# Designing a minibinder against a heptose bisphosphate phosphatase

The target was D,D-heptose 1,7-bisphosphate phosphatase from an Acidobacteriota bacterium, possibly represented here by a single domain.

Target sequence: MNRALFLDRDGVLDALVHYADGWGAPRTPAELRLLPGVRDAVARAAHNGWSIFVISNQPDAAKGYTTRESLQAVHAELLEQLDGAPIREFFYCFHRAEDRCECRKPEPFFVLEAAKKYAIDRGASWFVGDVDTDVEAGRRAGCRTALLEYPHSSSKRGAQKPDLICRDLDHFVRTLIGQPSSNGSQSQD

Starting binder, 67 residues: MDDLLADIASNVRVREKAEEAASSGEPFEVEVRGRRRTFQALRHRGHLYVFLIDPRTDAITFAHRLR

Modelled complex:
Amino acid sequence: MNRALFLDRDGVLDALVHYADGWGAPRTPAELRLLPGVRDAVARAAHNGWSIFVISNQPDAAKGYTTRESLQAVHAELLEQLDGAPIREFFYCFHRAEDRCECRKPEPFFVLEAAKKYAIDRGASWFVGDVDTDVEAGRRAGCRTALLEYPHSSSKRGAQKPDLICRDLDHFVRTLIGQPSSNGSQSQD
Amino acid sequence: MDDLLADIASNVRVREKAEEAASSGEPFEVEVRGRRRTFQALRHRGHLYVFLIDPRTDAITFAHRLR
């Protein structure tokens, strides 16, 4: 069976954007900015045998802040900036929390769908995110959980108990696959 | 292993419909692996993108740059 990394998008792959009412996901492609080290981290994990998936809640069109077309353009821009970094599949839920859909995190829906489709061993897999909702989604799915300490999402974490806390995706991947070196490691170069 | 994504990525009819629909953004349907599937497309940075829409959840479950 295959091992997977299930990654949140915003605060893990790309930066949050500062709007008048706080920090949120990019709403237009011009606002998308890949975080440092993300391409290399994804590539390194894939080369070490991990299947990589992205699971993201994207409610801003349903909330009226933008359009579905704009969110699709944000995704296209993300793919351009990832420049072929090996992500197997993306799963986006466009519902608001009050819609009470079956697919929005913390529901484990997309993890379970991916696990069935790709024969994923969920217990040997990780869910990686920057907020408590991600930790809960991973826990419900039977995955290991990692919480990244992205600065602009700190108000949305601290109530869940992840299996691992890391600074960012690069730190997590190096921790996951790095081996001790007698001369140290080459993290975050 | 599920080859649906590979079949979509190489499907000539999906590409043809995506090229026609990219400017309007209107959904289109193509039969892939015996089932009618709903897509949307857009052009970004000169590249054509296709998105598979799950009619049950309205979620995107596949997003791919076509050649």
């Amino acid at each position: 069976m295959n091992r997977a990394l299930f990654l949140d998008r915003d605060g893990v792959l790309d930066a949050l954007v500062h709007y008048a009412d706080g920090w949120g996901a990019p709403r237009t492609p011009a606002e998308l900015r890949l975080l440092p080290g993300v391409r290399d981290a994804v590539a390194r994990a894939a080369h070490n045998g991990w299947s990589i998936f992205v699971i993201s809640n994207q409610p801003d069109a349903a909330k009226g802040y933008t359009t579905r077309e704009s969110l699709q353009a944000v995704h296209a821009e993300l793919l351009e900036q990832l420049d072929g970094a090996p992500i197997r599949e993306f799963f986006y839920c466009f519902h608001r929390a009050e819609d009470r859909c079956e697919c929005r995190k913390p529901e484990p829906f997309f993890v379970l769908e991916a696990a069935k489709k790709y024969a994923i061993d969920r217990g040997a897999s990780w869910f990686v995110g920057d907020v408590d909702t991600d930790v809960e989604a991973g826990r419900r799915a039977g995955c290991r959980t990692a919480l990244l300490e992205y600065p602009h999402s700190s108000s949305k974490r601290g109530a869940q108990k992840p299996d691992l806390i890391c600074r960012d995706l690069d730190h997590f991947v190096r921790t996951l696959i790095g081996q001790p070196s007698s001369n140290g490691s080459q993290s975050q170069d | 292993m599920d080859d649906l994504l590979a079949d979509i990525a190489s499907n000539v009819r999906v590409r043809e419909k995506a090229e026609e629909a990219a400017s309007s953004g209107e959904p289109f349907e193509v039969e892939v692996r015996g089932r009618r599937r709903t897509f949307q497309a857009l052009r970004h940075r000169g590249h054509l993108y296709v998105f598979l829409i799950d009619p049950r959840t309205d979620a995107i479950t596949f997003a791919h740059r076509l050649r």

The target's site combined a helical face running from Arg68 to Glu80, a neighboring strand from Glu89 to Tyr92, and nearby loops. The binder laid its sheet across the helix and paired its fourth strand with the target's strand.

All structures and binding outcomes described here were computed, not measured. Each variant was compared with the parent sequence, meaning the best design up to that point.

## 1. L42A+F51M

L42A+F51M yielded a binder predicted to grip the target far less firmly than the parent sequence. On adjacent binder strands, Leu42 had rested against target Gln72 and Ala73, and Phe51 against Gln72 and His75. The variant had no reliable modelled pose. Shrinking one side chain and removing the other's ring plausibly weakened this patch, though the effects could not be separated.

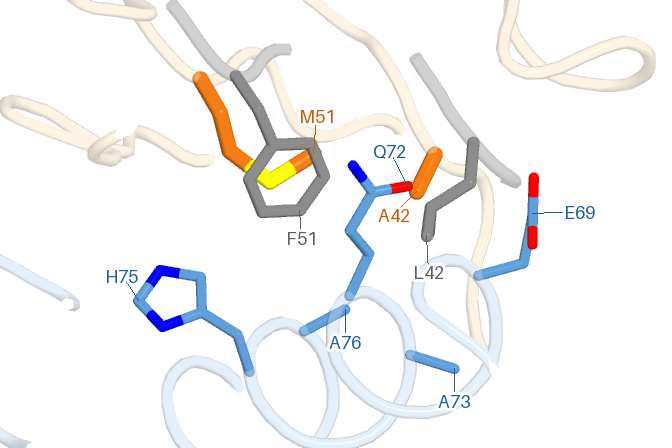
L42A+F51M near target Gln72, Ala73 and His75, with old side chains gray, new ones orange and target residues blue. The close-ups each come from a single predicted structure, whose polar contacts are dashed; the text follows the consensus of the predictions, so the two can differ.

## 2. R45K

R45K left predicted target engagement comparable to the parent's. In a binder loop, lysine kept arginine's salt bridge to target Glu77 but gave up its packing against Glu80. Either positive side chain apparently suited this acidic spot. Arg45 was retained.

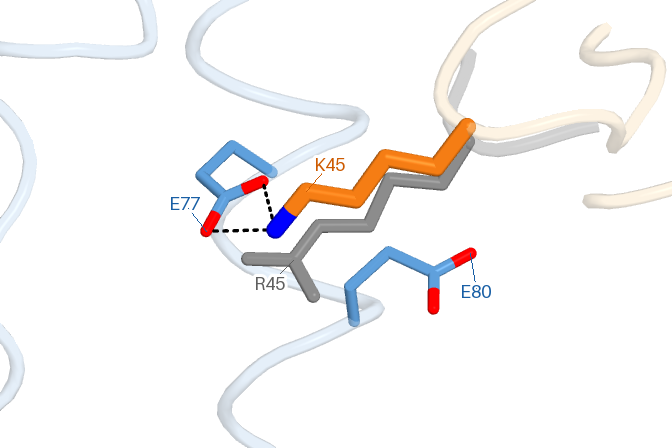
R45K beside target Glu77 and Glu80.

## 3. D58Y

For the D58Y variant, predicted binding deteriorated. Asp58, in the binder's fourth strand, had formed a salt bridge with target Arg68, whereas Tyr58 made only a backbone hydrogen bond to it. Losing the charge pair was the likely cost, and new contacts from binder Met1 to target Lys117 and Tyr118 did not compensate.

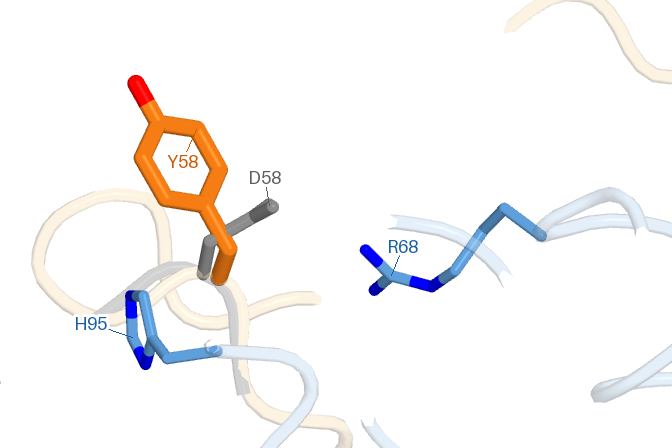
D58Y with target Arg68 and His95.

## 4. F51Y+A59I

Predicted affinity after F51Y+A59I stood below the parent's. Binder Tyr51 preserved the packing on target Gln72 and His75 and added a hydrogen bond to the Gln72 backbone. In the fourth strand, Ile59 reached target Cys103 as well as Phe110, which alanine already touched. Binder Leu5 lost target Glu89, but it had also done so harmlessly with R45K, so the contacts did not explain the decline.

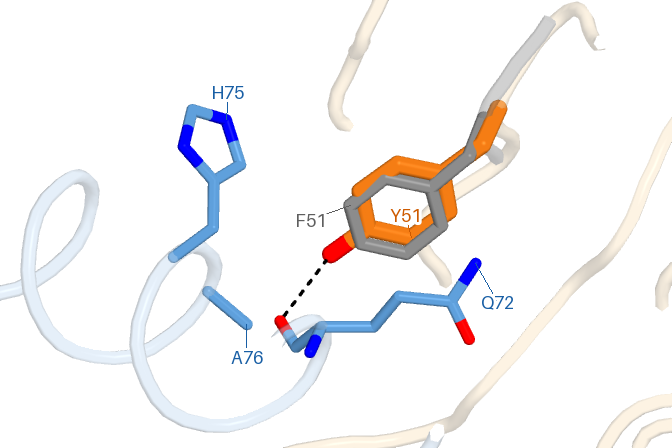
F51Y with target Gln72, His75 and Ala76.

## 5. H47Y

H47Y gave a binder expected to hold the target about as firmly as the parent did. This third-strand position exchanged a hydrogen bond to target Glu80 for packing against it, while binder Arg56 lost its salt bridge to target Glu102. Either ring seemed acceptable, and His47 stayed.

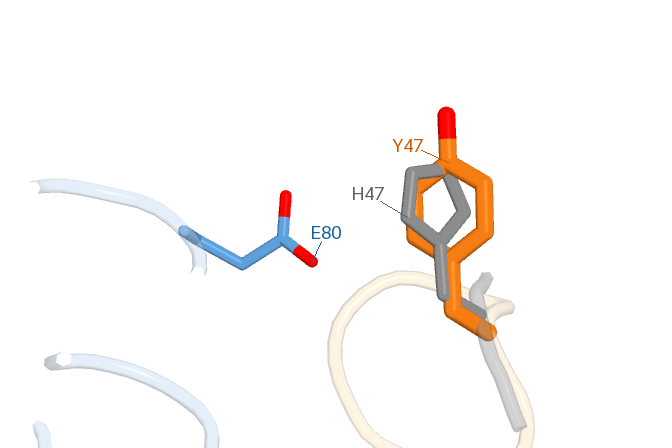
H47Y next to target Glu80.

## 6. Y49K+A59F

Y49K+A59F reduced modelled target engagement. Tyr49, in the binder's third strand, had packed on target Ala76, Leu79 and Glu80, hydrogen bonding to Glu80 and the Ala76 backbone. Lys49 still touched Ala76 and Leu79 and formed a salt bridge with Glu80.

Binder Phe59 kept the contact with target Phe110, but neighboring Ile60 and Thr61 lost their packing on target Tyr92 and Phe91. The bulkier residue may have disturbed the strand's fit, although the lysine could also have been responsible.

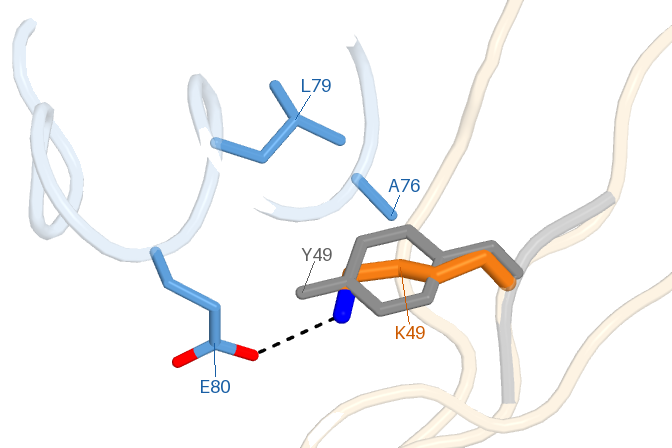
Y49K with target Ala76, Leu79 and Glu80.

## 7. Y49V+I60V

With Y49V+I60V, predicted binding improved greatly, and this variant became the parent sequence. Binder Val49 shed the tyrosine's hydrogen bonds and packed on target Ala76. Val60, like isoleucine, paired its backbone with target Tyr92 and packed on Tyr92 and Phe94.

Farther along the fourth strand, binder Ala63 gained a backbone hydrogen bond to target His75, and His64 met target Phe90. Smaller side chains perhaps let the sheet settle closer, but this variant alone could not apportion the credit.

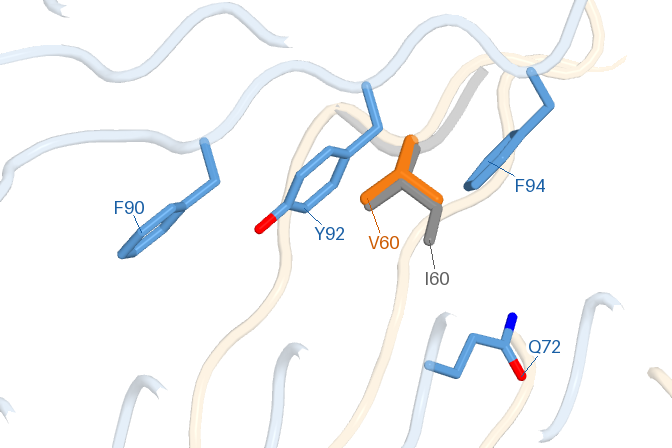
I60V among target Phe90, Tyr92 and Phe94.

## 8. M1W+L42W

Computed affinity after M1W+L42W fell far below that of the new parent, and no dependable pose emerged. The binder's terminal Met1 had touched target Lys117, while Leu42 lay against Gln72 and Ala73. Tryptophan may have been too large to fit against that helix, but neither substitution was tested alone.

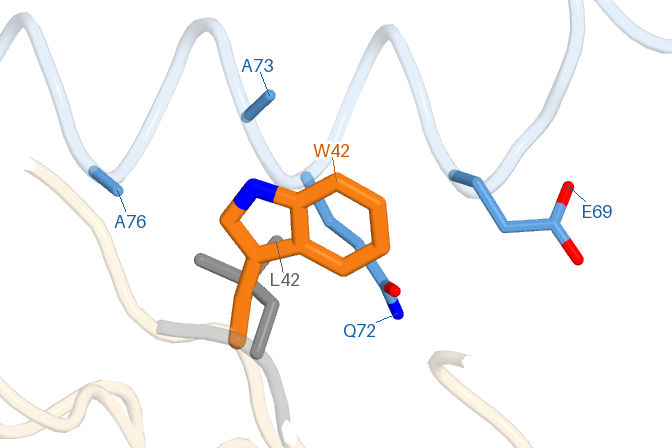
L42W with target Glu69, Gln72, Ala73 and Ala76.

## 9. M1N

M1N produced a binder predicted to grip about as firmly as the parent. Asn1 lost methionine's contact with target Lys117 and found no stable replacement. That contact therefore seemed dispensable, which cast more suspicion on position 42 in the previous variant. Met1 was kept.

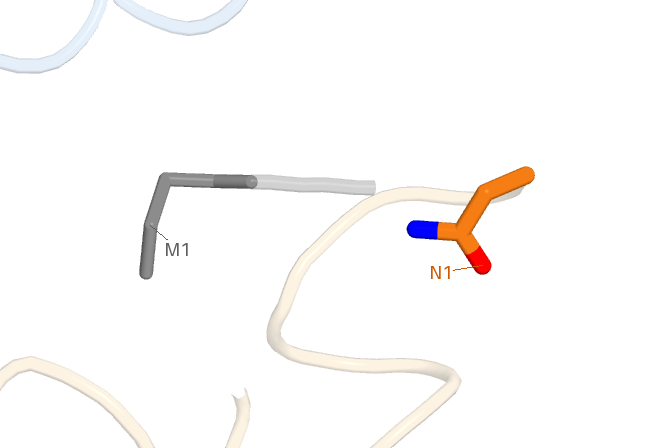
M1N, with the old binder laid onto the new pose and no target residue near enough to draw.

## 10. L5Y

L5Y improved predicted target engagement and was carried into the parent sequence. In the binder's first helix, Leu5 had only grazed target Arg88 and Glu89, and Tyr5 did likewise while also brushing Tyr118. Nearby, binder Asp3 gained a salt bridge with Arg88. The tyrosine may have helped position the binder's N-terminus, since its own contacts were too faint to explain the gain.

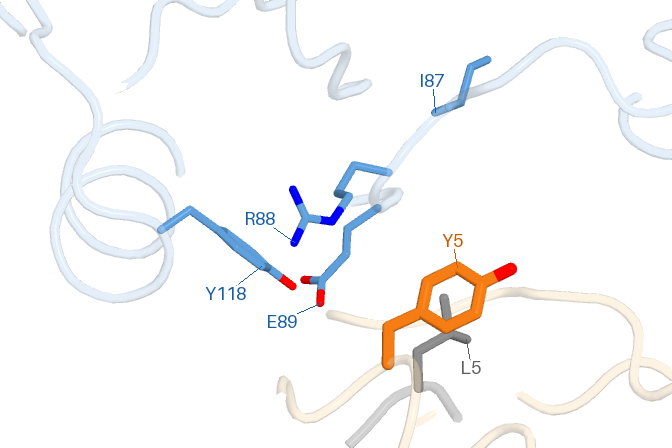
L5Y near target Arg88, Glu89 and Tyr118.

## 11. D3P

For the D3P variant, predicted binding deteriorated sharply. Asp3, in the binder's N-terminal loop, had paired with target Arg88 and packed on Tyr118, while Pro3 made no lasting contact. Binder Val49 also lost target Leu79, which it touched in the parent. Proline both removes the charge and constrains the backbone, and either could have mattered.

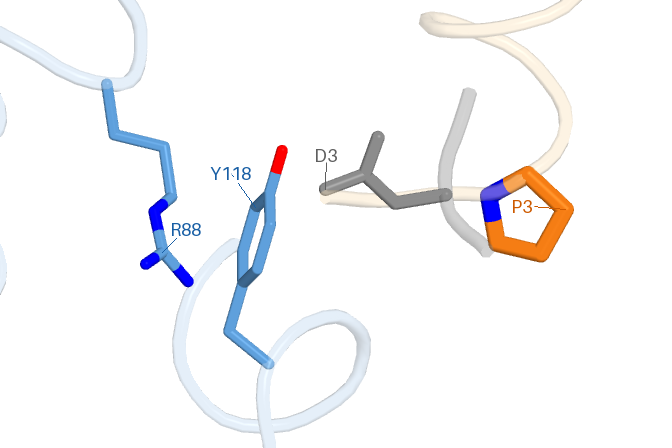
D3P with target Arg88 and Tyr118.

## 12. R56Y

Modelled affinity after R56Y was lower than the parent's, even though binder Tyr5 gained hydrogen bonds to target Glu89 and Lys117. In its binder loop, Arg56 had formed a salt bridge with target Glu102, which tyrosine scarcely reached. A positive charge probably suited this acidic neighborhood, although the H47Y result suggested that the bridge itself was not the whole explanation.

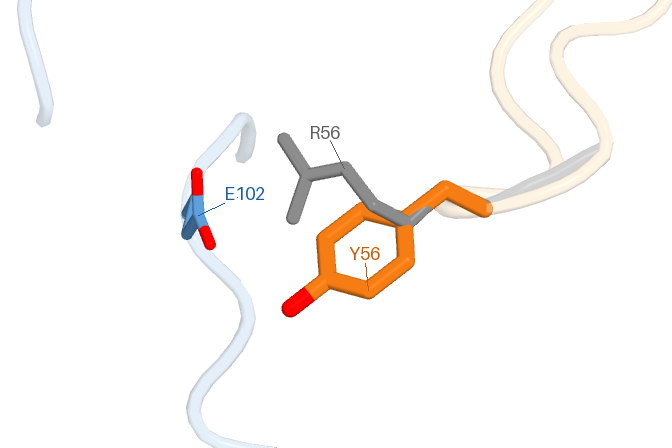
R56Y near target Glu102.

## 13. V49I+R65A

V49I+R65A yielded a binder expected to hold the target much less firmly. Binder Ile49 kept target Leu79 but lost Ala76, and Leu42 lost target Ala73. At the end of the fourth strand, Ala65 merely skimmed Leu79, where arginine had formed a salt bridge with target Glu80. The missing charge, crowding at position 49, or both could have caused the drop.

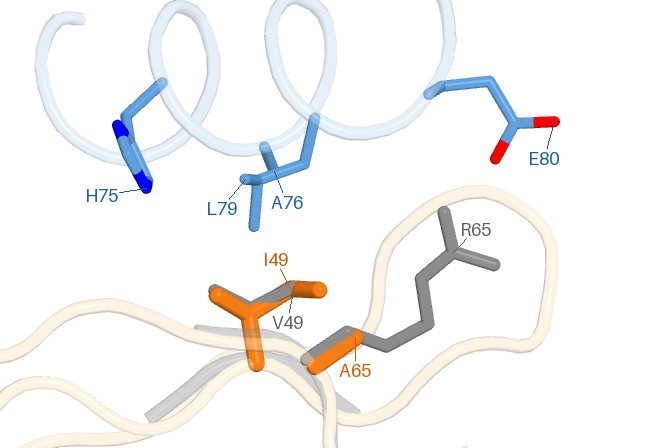
V49I+R65A with target Ala76, Leu79 and Glu80.

## 14. V60I

Predicted engagement with V60I was comparable to that of the parent, which kept its valine. Restoring the binder's isoleucine preserved the backbone pairing with target Tyr92 and the packing on Tyr92 and Phe94. This suggested that Y49V had supplied most of the gain in variant 7. Binder Asp3 lost its bridge to target Arg88 without evident cost, hinting that D3P had done more than remove a charge.

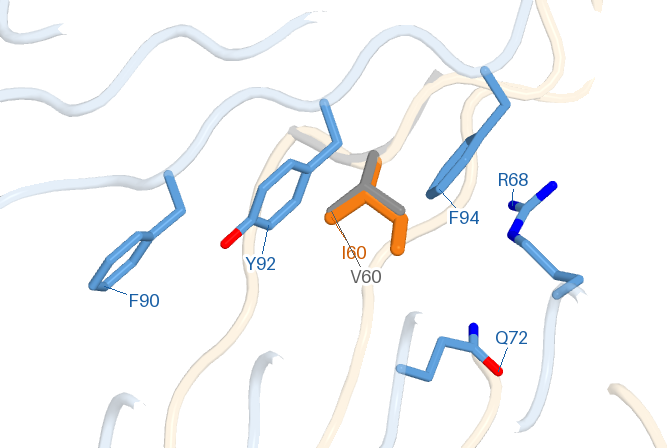
V60I with target Phe90, Tyr92 and Phe94.

## 15. V60N

For the V60N variant, computed binding worsened greatly. Binder Asn60 retained the contacts with target Tyr92 and Phe94, but Val49 lost target Leu79, and Ala63 and His64 lost hydrogen bonds to target His75 and Arg88. New Tyr5 contacts with target Glu89 and Lys117 did not compensate. Asparagine is polar and favors strands less than valine or isoleucine, so it probably fitted this aromatic patch poorly.

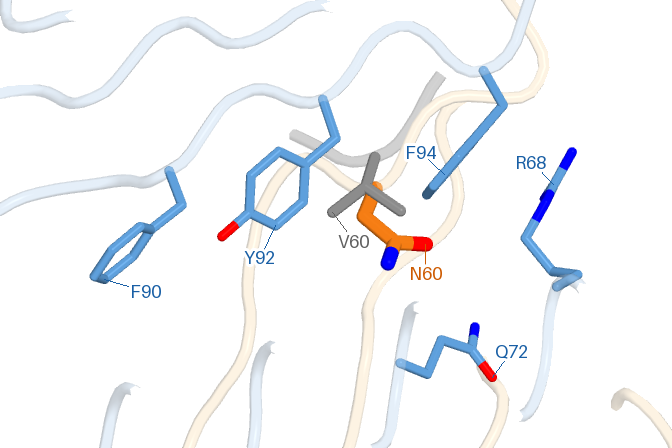
V60N with target Phe90, Tyr92 and Phe94.

## What the predictions favored

The best design was variant 10, carrying L5Y+Y49V+I60V. It was predicted to bind far better than the starting binder, with a confidently modelled interface.

Final sequence: MDDLYADIASNVRVREKAEEAASSGEPFEVEVRGRRRTFQALRHRGHLVVFLIDPRTDAVTFAHRLR

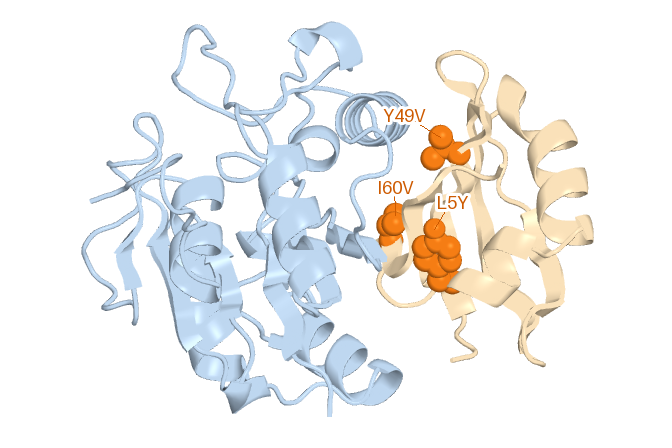
The final complex, with the target pale blue, the binder pale orange and side chains that differ from the start shown as orange spheres.

Along the target's strand, the predictions favored backbone pairing with Tyr92 and a branched hydrophobic residue, valine or isoleucine, at binder position 60. Over the target's helix, they favored a compact valine at binder position 49, alongside Leu42 and Phe51. Variants that changed binder Leu42, Phe51 or Ala59 all fared worse, though always with a second substitution, so keeping these residues was the cautious choice.

Around this core, the favored design matched charges: binder Asp3 and Asp58 faced target Arg88 and Arg68, while binder Arg45, Arg56 and Arg65 faced target Glu77, Glu102 and Glu80. Tyrosine was preferred to leucine at binder position 5, and positions 1, 45 and 47 tolerated asparagine, lysine and tyrosine, respectively.

The predictions argued against asparagine at binder position 60, proline at position 3 and tyrosine in place of the charges at 56 and 58. Less certainly, they discouraged extra bulk at positions 42, 49 and 59 and the loss of Arg65.